# Mutating a nanobody against an XRE family transcriptional regulator

The target was an XRE family transcriptional regulator from Gammaproteobacteria.

Target sequence: MHPADIKAALEKANSNQLEIARLCKVSDSCVNHIIYGRSTSRRIADVIAAKTGLPLSQLWPGRYEKTPRQAA

Starting nanobody (numbered sequentially along the chain, not by an antibody scheme): QVQLQESGGGLVQAGGSLRLSCTYSGQTSSILTMGWFRQAPGKERETVATIILDNDYAQYADAVKGRFTISRDNAKDTVYLEMNSLKPEDTAVYYCASYSINPDGDLYSNWGQGTQVTVSS

Predicted complex (target, then binder):
């Protein structure tokens, strides 16, 4: 998905980057980098997937596929 | 810790309807999302429907859109999957799952044991 569409999915789930940062106990810029694909974190990506109800393969195609841990 | 119990599976004719229930208990205030998932023999487990507990926003797999409805009864700590216009292709073990975040900021999933849904033609 485009980063703008990921942010929109968070908005539809009544959430945002700042809430993801608080839930994961990381900085807002760290979450921004994950959304934009500038860095990777399975831990943060899993929280975004859970919060949006979308699978990782839809949010970031091809990025987290080697070891799927969550159905969402 | 979240505990999940599915019920409502069974045998139904094609075109029929069925409602699955999933009761959740334990540390339920930490739950972000719940969903229904299914696995047919020889296939990978797939997402069927998800619901965001904060605002009851629901999402569906394309194969079930317009036929299935996920809903929540907050007073009963129960999530439902209403399945209408059932097809033989819907035959699978259906699992309820929850996704929670703990105080350390780590995501955890919890899974029910599954309930069989069989759709005969």
């Amino acid at each position: 998905m485009h980063p703008a569409d990921i942010k929109a999915a968070l908005e539809k789930a009544n959430s945002n980057q700042l809430e993801i940062a608080r839930l994961c106990k990381v900085s807002d810029s760290c979450v921004n980098h994950i959304i934009y694909g500038r860095s990777t974190s399975r831990r943060i990506a899993d929280v975004i997937a859970a919060k949006t109800g979308l699978p990782l393969s839809q949010l970031w195609p091809g990025r987290y596929e080697k070891t799927p841990r969550q159905a969402a | 810790q979240v505990q999940l119990q599915e019920s409502g599976g069974g045998l139904v004719q094609a075109g029929g309807s069925l409602r699955l229930s999933c009761t959740y208990s334990g540390q339920t205030s930490s739950i972000l999302t719940m969903g229904w998932f299914r696995q047919a023999p020889g296939k990978e487990r797939e997402t069927v429907a998800t619901i965001i507990l904060d605002n009851d926003y629901a999402q569906y797999a394309d194969a079930v859109k317009g036929r299935f409805t996920i809903s929540r009864d907050n007073a009963k700590d129960t999530v439902y999957l209403e399945m209408n216009s059932l097809k033989p292709e819907d035959t699978a073990v259906y699992y309820c799952a929850s996704y929670s975040i703990n105080p350390d900021g780590d995501l955890y999933s919890n899974w029910g044991q599954g309930t069989q849904v069989t759709v005969s033609s």

All structures and binding effects described here were predicted by a computer model, and none was measured in a laboratory.

## 1. Asp54Asn

The first mutant replaced the nanobody's Asp54, a CDR2 residue that hydrogen-bonded to Asn14 in a loop of the target. The change was expected to hurt binding, and the starting design remained the incumbent.

The model could not place the mutant on the target with confidence, so there were no new contacts to trust. Asparagine is nearly the same size as aspartate, but it lacks the charge and swaps an acceptor oxygen for a donor nitrogen. The carboxylate may simply have been the better partner for Asn14.

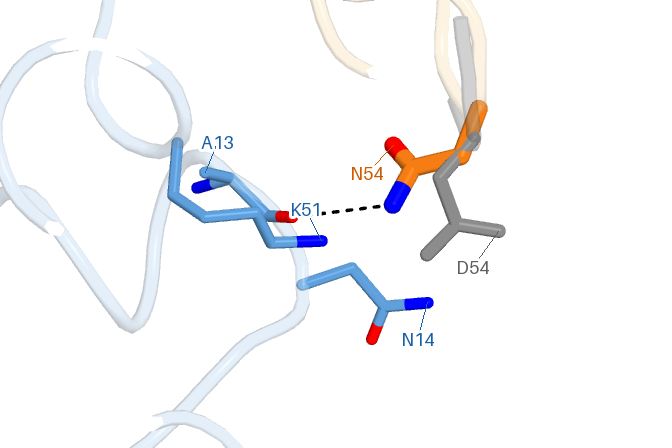
Asp54Asn near target Ala13, Asn14 and Lys51, with the old side chain in gray, the new one in orange and target residues in blue. Dashes in these pictures mark polar contacts in a single prediction; the description keeps to bonds found in a majority of the models.

## 2. Tyr99Phe

Tyr99, in the nanobody's CDR3, lay against target Ala50 and reached Gln70 and Ala72 in the target's C-terminal tail, where it also hydrogen-bonded to the backbone of Ala71. Removing its hydroxyl was computed to be favorable, and Tyr99Phe became part of the incumbent.

Phe99 kept only the contact with Ala72, so the contacts did not explain the gain. Chain ends are often mobile, and a hydrogen bond to one may have been worth little.

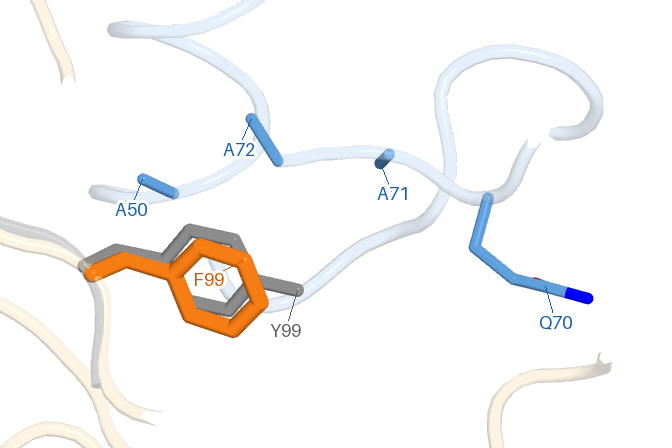
Tyr99Phe with target Ala50, Gln70, Ala71 and Ala72.

## 3. Gln59Ser

In the nanobody's CDR2, Gln59 formed a hydrogen bond with the backbone of target Thr52 and rested on Leu54. Shortening it to serine was expected to hurt, and the incumbent kept its glutamine.

Ser59 only grazed Thr52, Gly53 and Leu54. Serine can donate a hydrogen bond too, but it was probably too short to reach the backbone or to cover the leucine.

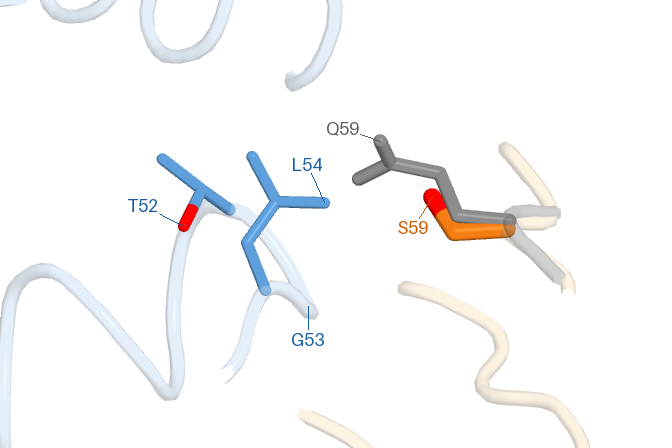
Gln59Ser beside target Thr52, Gly53 and Leu54.

## 4. Ile101Val

The nanobody's Ile101, in CDR3, sat on a hydrophobic patch formed by the target's helical residues Leu23 and Val47. Trimming it to valine was expected to help, and the mutation was carried forward alongside Phe99.

Val101 touched the same pair, and the nanobody's Phe99 now settled against target Ala50. Valine retains the branched, nonpolar character of isoleucine with one carbon fewer. The smaller side chain may have let the loop seat more closely while still covering the patch.

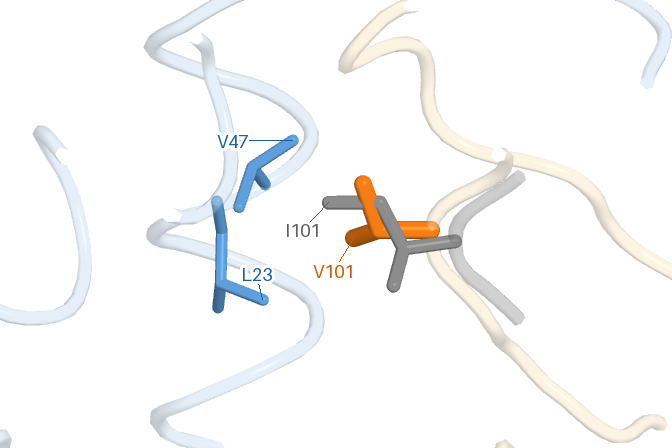
Ile101Val with target Leu23 and Val47.

## 5. Gly105Tyr

Gly105, in the nanobody's CDR3, used its backbone to hydrogen-bond with target Arg43. The computed effect of putting tyrosine there was strongly unfavorable, so glycine stayed.

Tyr105 preserved that bond and added contacts with target Cys24 and Lys25, so the loss was not evident from the contacts. Glycine can adopt backbone angles that are costly for other residues, and the loop may have needed that freedom. Touching more of the target did not guarantee a better prediction.

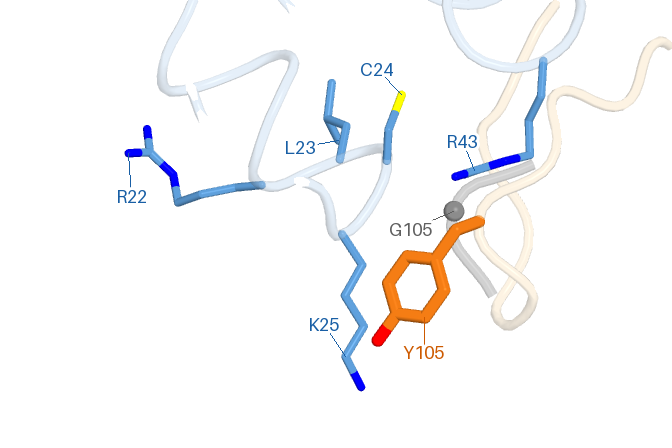
Gly105Tyr among target Arg22, Leu23, Cys24, Lys25 and Arg43.

## 6. Phe99Met

The incumbent's Phe99 leaned on target Ala50, and this mutant exchanged it for methionine. That was expected to hurt considerably, and the incumbent was unchanged.

Met99 still met Ala50, so the difference was not a lost partner. A flat, rigid ring may have supported CDR3 better than a flexible chain could. Taken with the tyrosine result, this suggested that the position preferred an aromatic side chain without a polar tip.

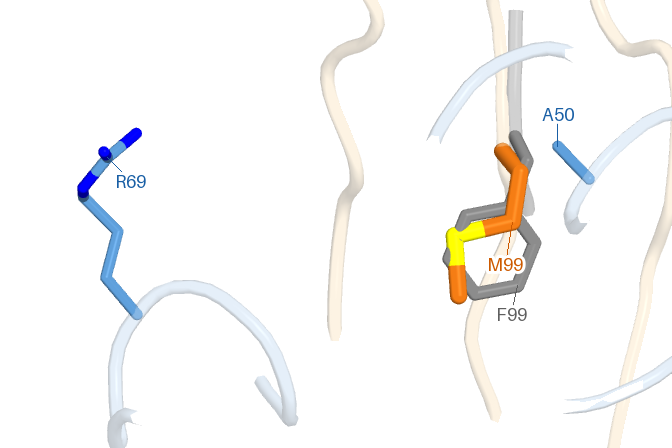
Phe99Met with target Ala50 and Arg69.

## 7. Leu32Glu

Leu32, in the nanobody's CDR1, lay against Lys51 on a target helix. Replacing it with glutamate was computed to be highly unfavorable, and the mutation was dropped.

The nanobody docked in a different pose, with Glu32 touching target Pro55 and hydrogen-bonding to Ser57. An acid near a lysine might look like a ready salt bridge, but none appeared. Lysine also has a long hydrocarbon stem, which was probably the part that leucine had used.

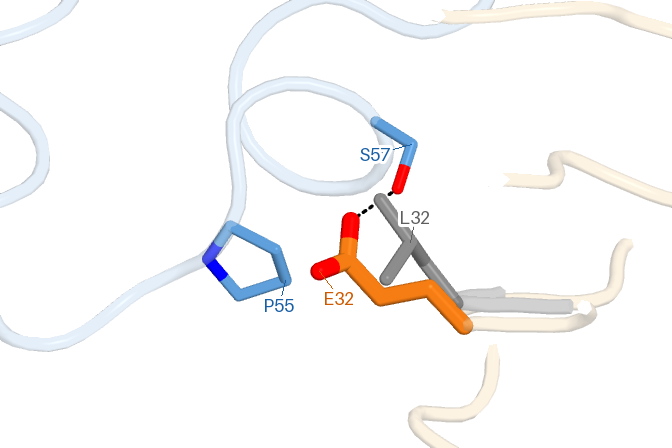
Leu32Glu with target Pro55 and Ser57, the old binder laid onto the new pose.

## 8. Ile52Glu

The nanobody's Ile52, in CDR2, was in contact with target Ala13 and Thr52. Glutamate in its place was expected to hurt badly, so the incumbent held.

No reliable binding pose emerged for this mutant. Alanine and threonine offer methyl groups that suit an isoleucine, and neither can neutralize a carboxylate. The likely cost was taking a charge out of water while also giving up a nonpolar contact.

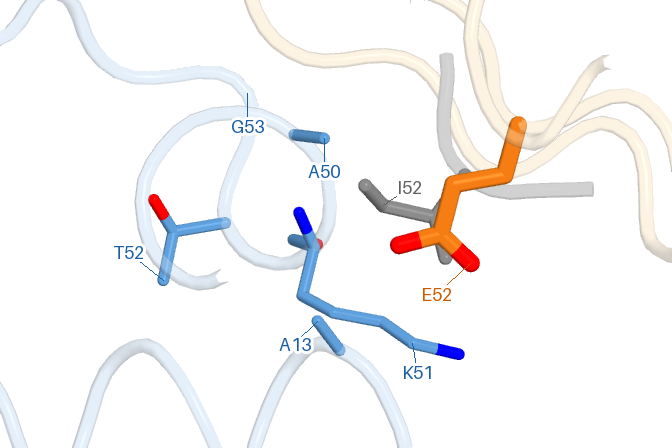
Ile52Glu near target Ala13, Ala50, Lys51, Thr52 and Gly53.

## 9. Leu32Asp

This mutant returned to the nanobody's Leu32, still resting on target Lys51, and substituted aspartate. The result was computed to be very unfavorable, and leucine was retained.

The docking was too uncertain to interpret. Aspartate roughly shares the branched outline of leucine, yet it failed as the longer glutamate had. That pointed to the charge and the lost hydrophobic surface as the problem, more than to side-chain length.

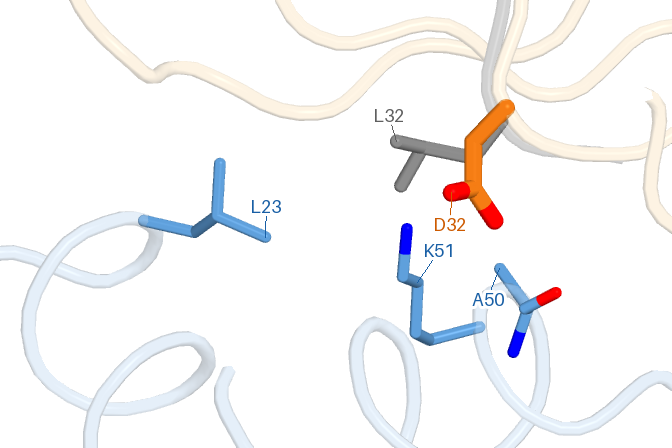
Leu32Asp laid onto the earlier design's pose, with target Leu23, Ala50 and Lys51.

## 10. Thr33Asn

Thr33, in the nanobody's CDR1, hydrogen-bonded to the backbone of target Ala50. A switch to asparagine was expected to hurt, and it was not adopted.

Asn33 bonded to the same backbone, so the contacts left the result unexplained. Threonine is compact and branches close to the main chain, and it may have held its donor in place with less rearrangement.

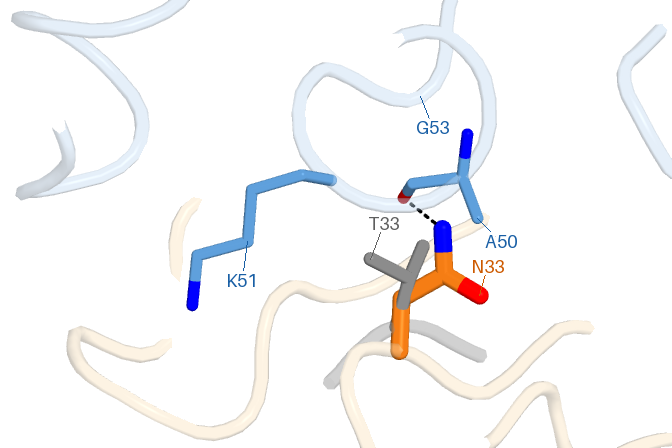
Thr33Asn with target Ala50, Lys51 and Gly53.

## 11. Gln59Glu

In the current incumbent, the nanobody's Gln59 rested on target Leu54. Converting it to glutamate was computed to be strongly unfavorable, and glutamine survived again.

The model found no convincing arrangement for the complex. Glutamate has the reach that serine lacked, but it cannot donate a hydrogen bond, and it would put a negative charge near a leucine and backbone carbonyls. The position seemed to need both length and a neutral donor.

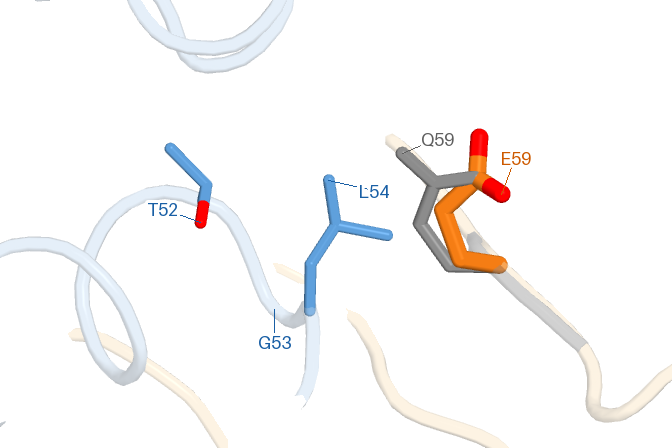
Gln59Glu laid onto the earlier design's pose, with target Thr52, Gly53 and Leu54.

## 12. Asp104Ile

Asp104, in the nanobody's CDR3, only skimmed target Lys25 and Arg43. Changing it to isoleucine was computed to be roughly neutral, and the incumbent stayed as it was.

Ile104 remained at the fringe, with marginal contact to Cys24, Lys25 and Arg43. Although those last two residues are positively charged, the aspartate was apparently too loosely engaged for its charge to matter much.

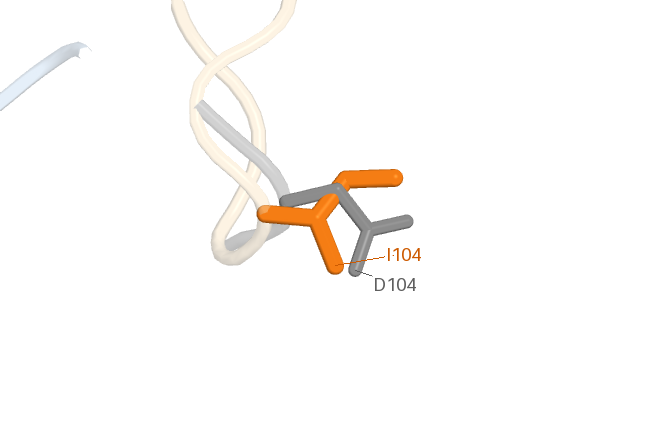
Asp104Ile, with no target residue near enough to be drawn.

## 13. Leu32Phe

Here the nanobody's Leu32, the CDR1 neighbor of target Lys51, was changed to phenylalanine. This was expected to help substantially, and Phe32 joined Phe99 and Val101 in the incumbent.

The ring lay across both Ala50 and Lys51. In CDR3, the backbone of Pro103 also regained a hydrogen bond to target Lys25 that had been present in the starting design. A broad nonpolar face probably covered the alanine and the lysine stem more fully than leucine had, which fitted the poor showing of both acids.

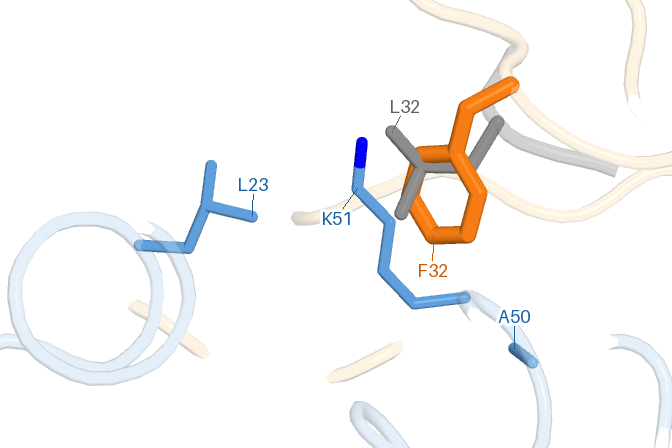
Leu32Phe with target Leu23, Ala50 and Lys51.

## 14. Thr33Asn with Phe32 in place

The nanobody's Thr33 still hydrogen-bonded to the backbone of target Ala50, and asparagine was tried again, now next to Phe32. In this setting it was expected to hurt severely, so threonine remained.

Asn33 kept the hydrogen bond and also pressed against Ala50. Once more, no missing contact accounted for the loss. With a ring already on Ala50, there may have been even less room for the larger amide.

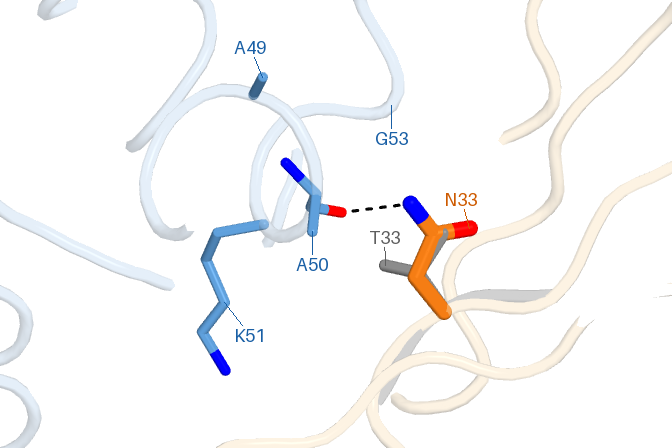
Thr33Asn with target Ala49, Ala50, Lys51 and Gly53.

## 15. Asp104Gly

This mutant removed the side chain of the nanobody's Asp104, which had only glancing contact with target Lys25 and Arg43. Glycine was expected to make little difference, and the incumbent kept aspartate.

Gly104 was just as peripheral to those residues. An acid, a branched hydrophobe and no side chain at all had now fared about equally, suggesting that this position contributed little to the interface.

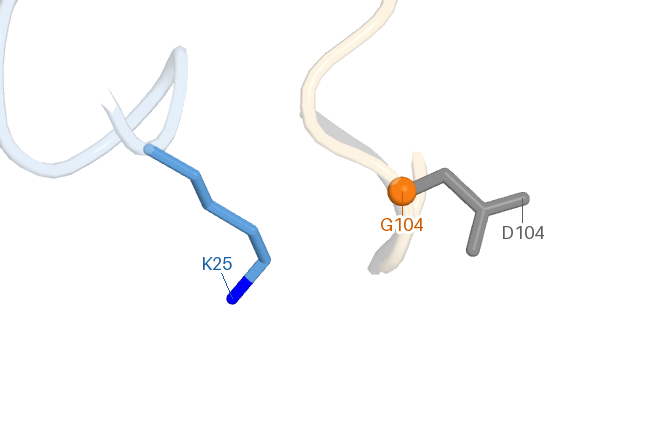
Asp104Gly near target Lys25.

## 16. Phe32Tyr

The nanobody's Phe32 covered target Ala50 and Lys51, and this mutation added a hydroxyl to its ring. The addition was computed to be unfavorable, and phenylalanine was kept.

Tyr32 touched Leu23 and Lys51 but no longer Ala50, and the nanobody's Leu107 lost its contact with Ala50 as well. The hydroxyl may have shifted the ring and disturbed the nonpolar cluster around that alanine. As at position 99, the predictions preferred the plain ring.

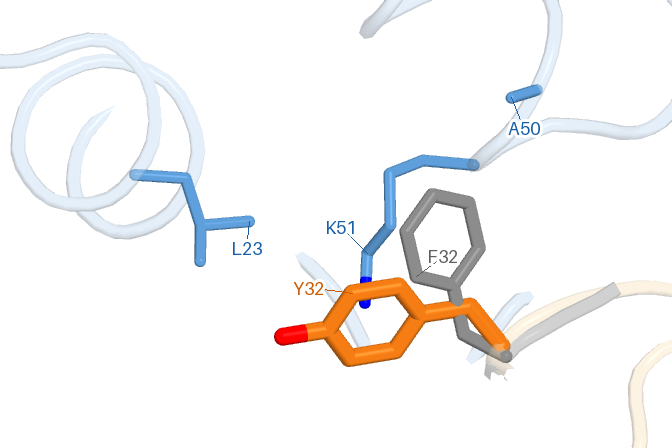
Phe32Tyr with target Leu23, Ala50 and Lys51.

## The best design and what the target wanted

The best design carried Leu32Phe, Tyr99Phe and Ile101Val. Its binding was computed to be far more favorable than that of the starting nanobody, and its interface was predicted with confidence.

Final sequence: QVQLQESGGGLVQAGGSLRLSCTYSGQTSSIFTMGWFRQAPGKERETVATIILDNDYAQYADAVKGRFTISRDNAKDTVYLEMNSLKPEDTAVYYCASFSVNPDGDLYSNWGQGTQVTVSS

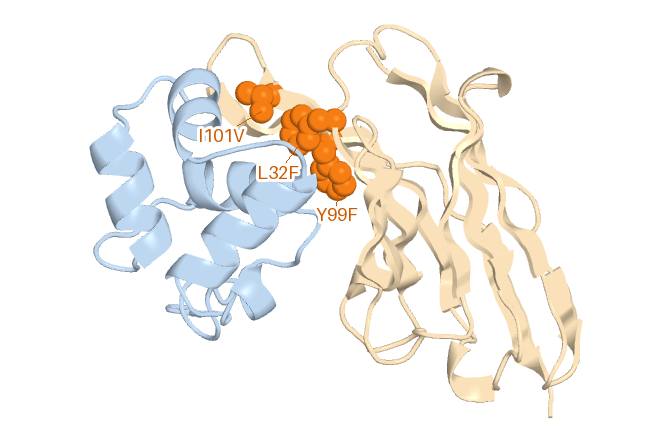
The whole final complex, with the target in pale blue, the nanobody in pale orange and the side chains that differ from the start as orange spheres.

The predictions favored nonpolar cover for the target's helical surface around Ala50. On the nanobody, that meant phenylalanine at 32 against Ala50 and Lys51, phenylalanine at 99 against Ala50, a compact valine at 101 on Leu23 and Val47, and isoleucine at 52 on Ala13.

Around this core, they favored the original polar residues: Thr33 bonding to the target's Ala50 backbone, Asp54 to Asn14, and the long, neutral Gln59 to the Thr52 backbone. Glycine was preferred to tyrosine at 105, where the backbone met target Arg43, while position 104 tolerated both replacements.

Other contacts were never tested by mutation, so their importance remained open. The nanobody's Thr50 met target Gly53, Asn55 and Tyr57 met Lys12, Pro103 met Lys25, Leu107 lay on Asp46 and Ala50, and Asp106 formed a salt bridge with Arg43.

The predictions argued most strongly against acids at nanobody positions 32, 52 and 59, even with a target lysine nearby, and against methionine at 99 or a bulky ring at 105. They also disfavored a hydroxyl on either phenylalanine, asparagine at 33 or 54, and shortening Gln59 to serine.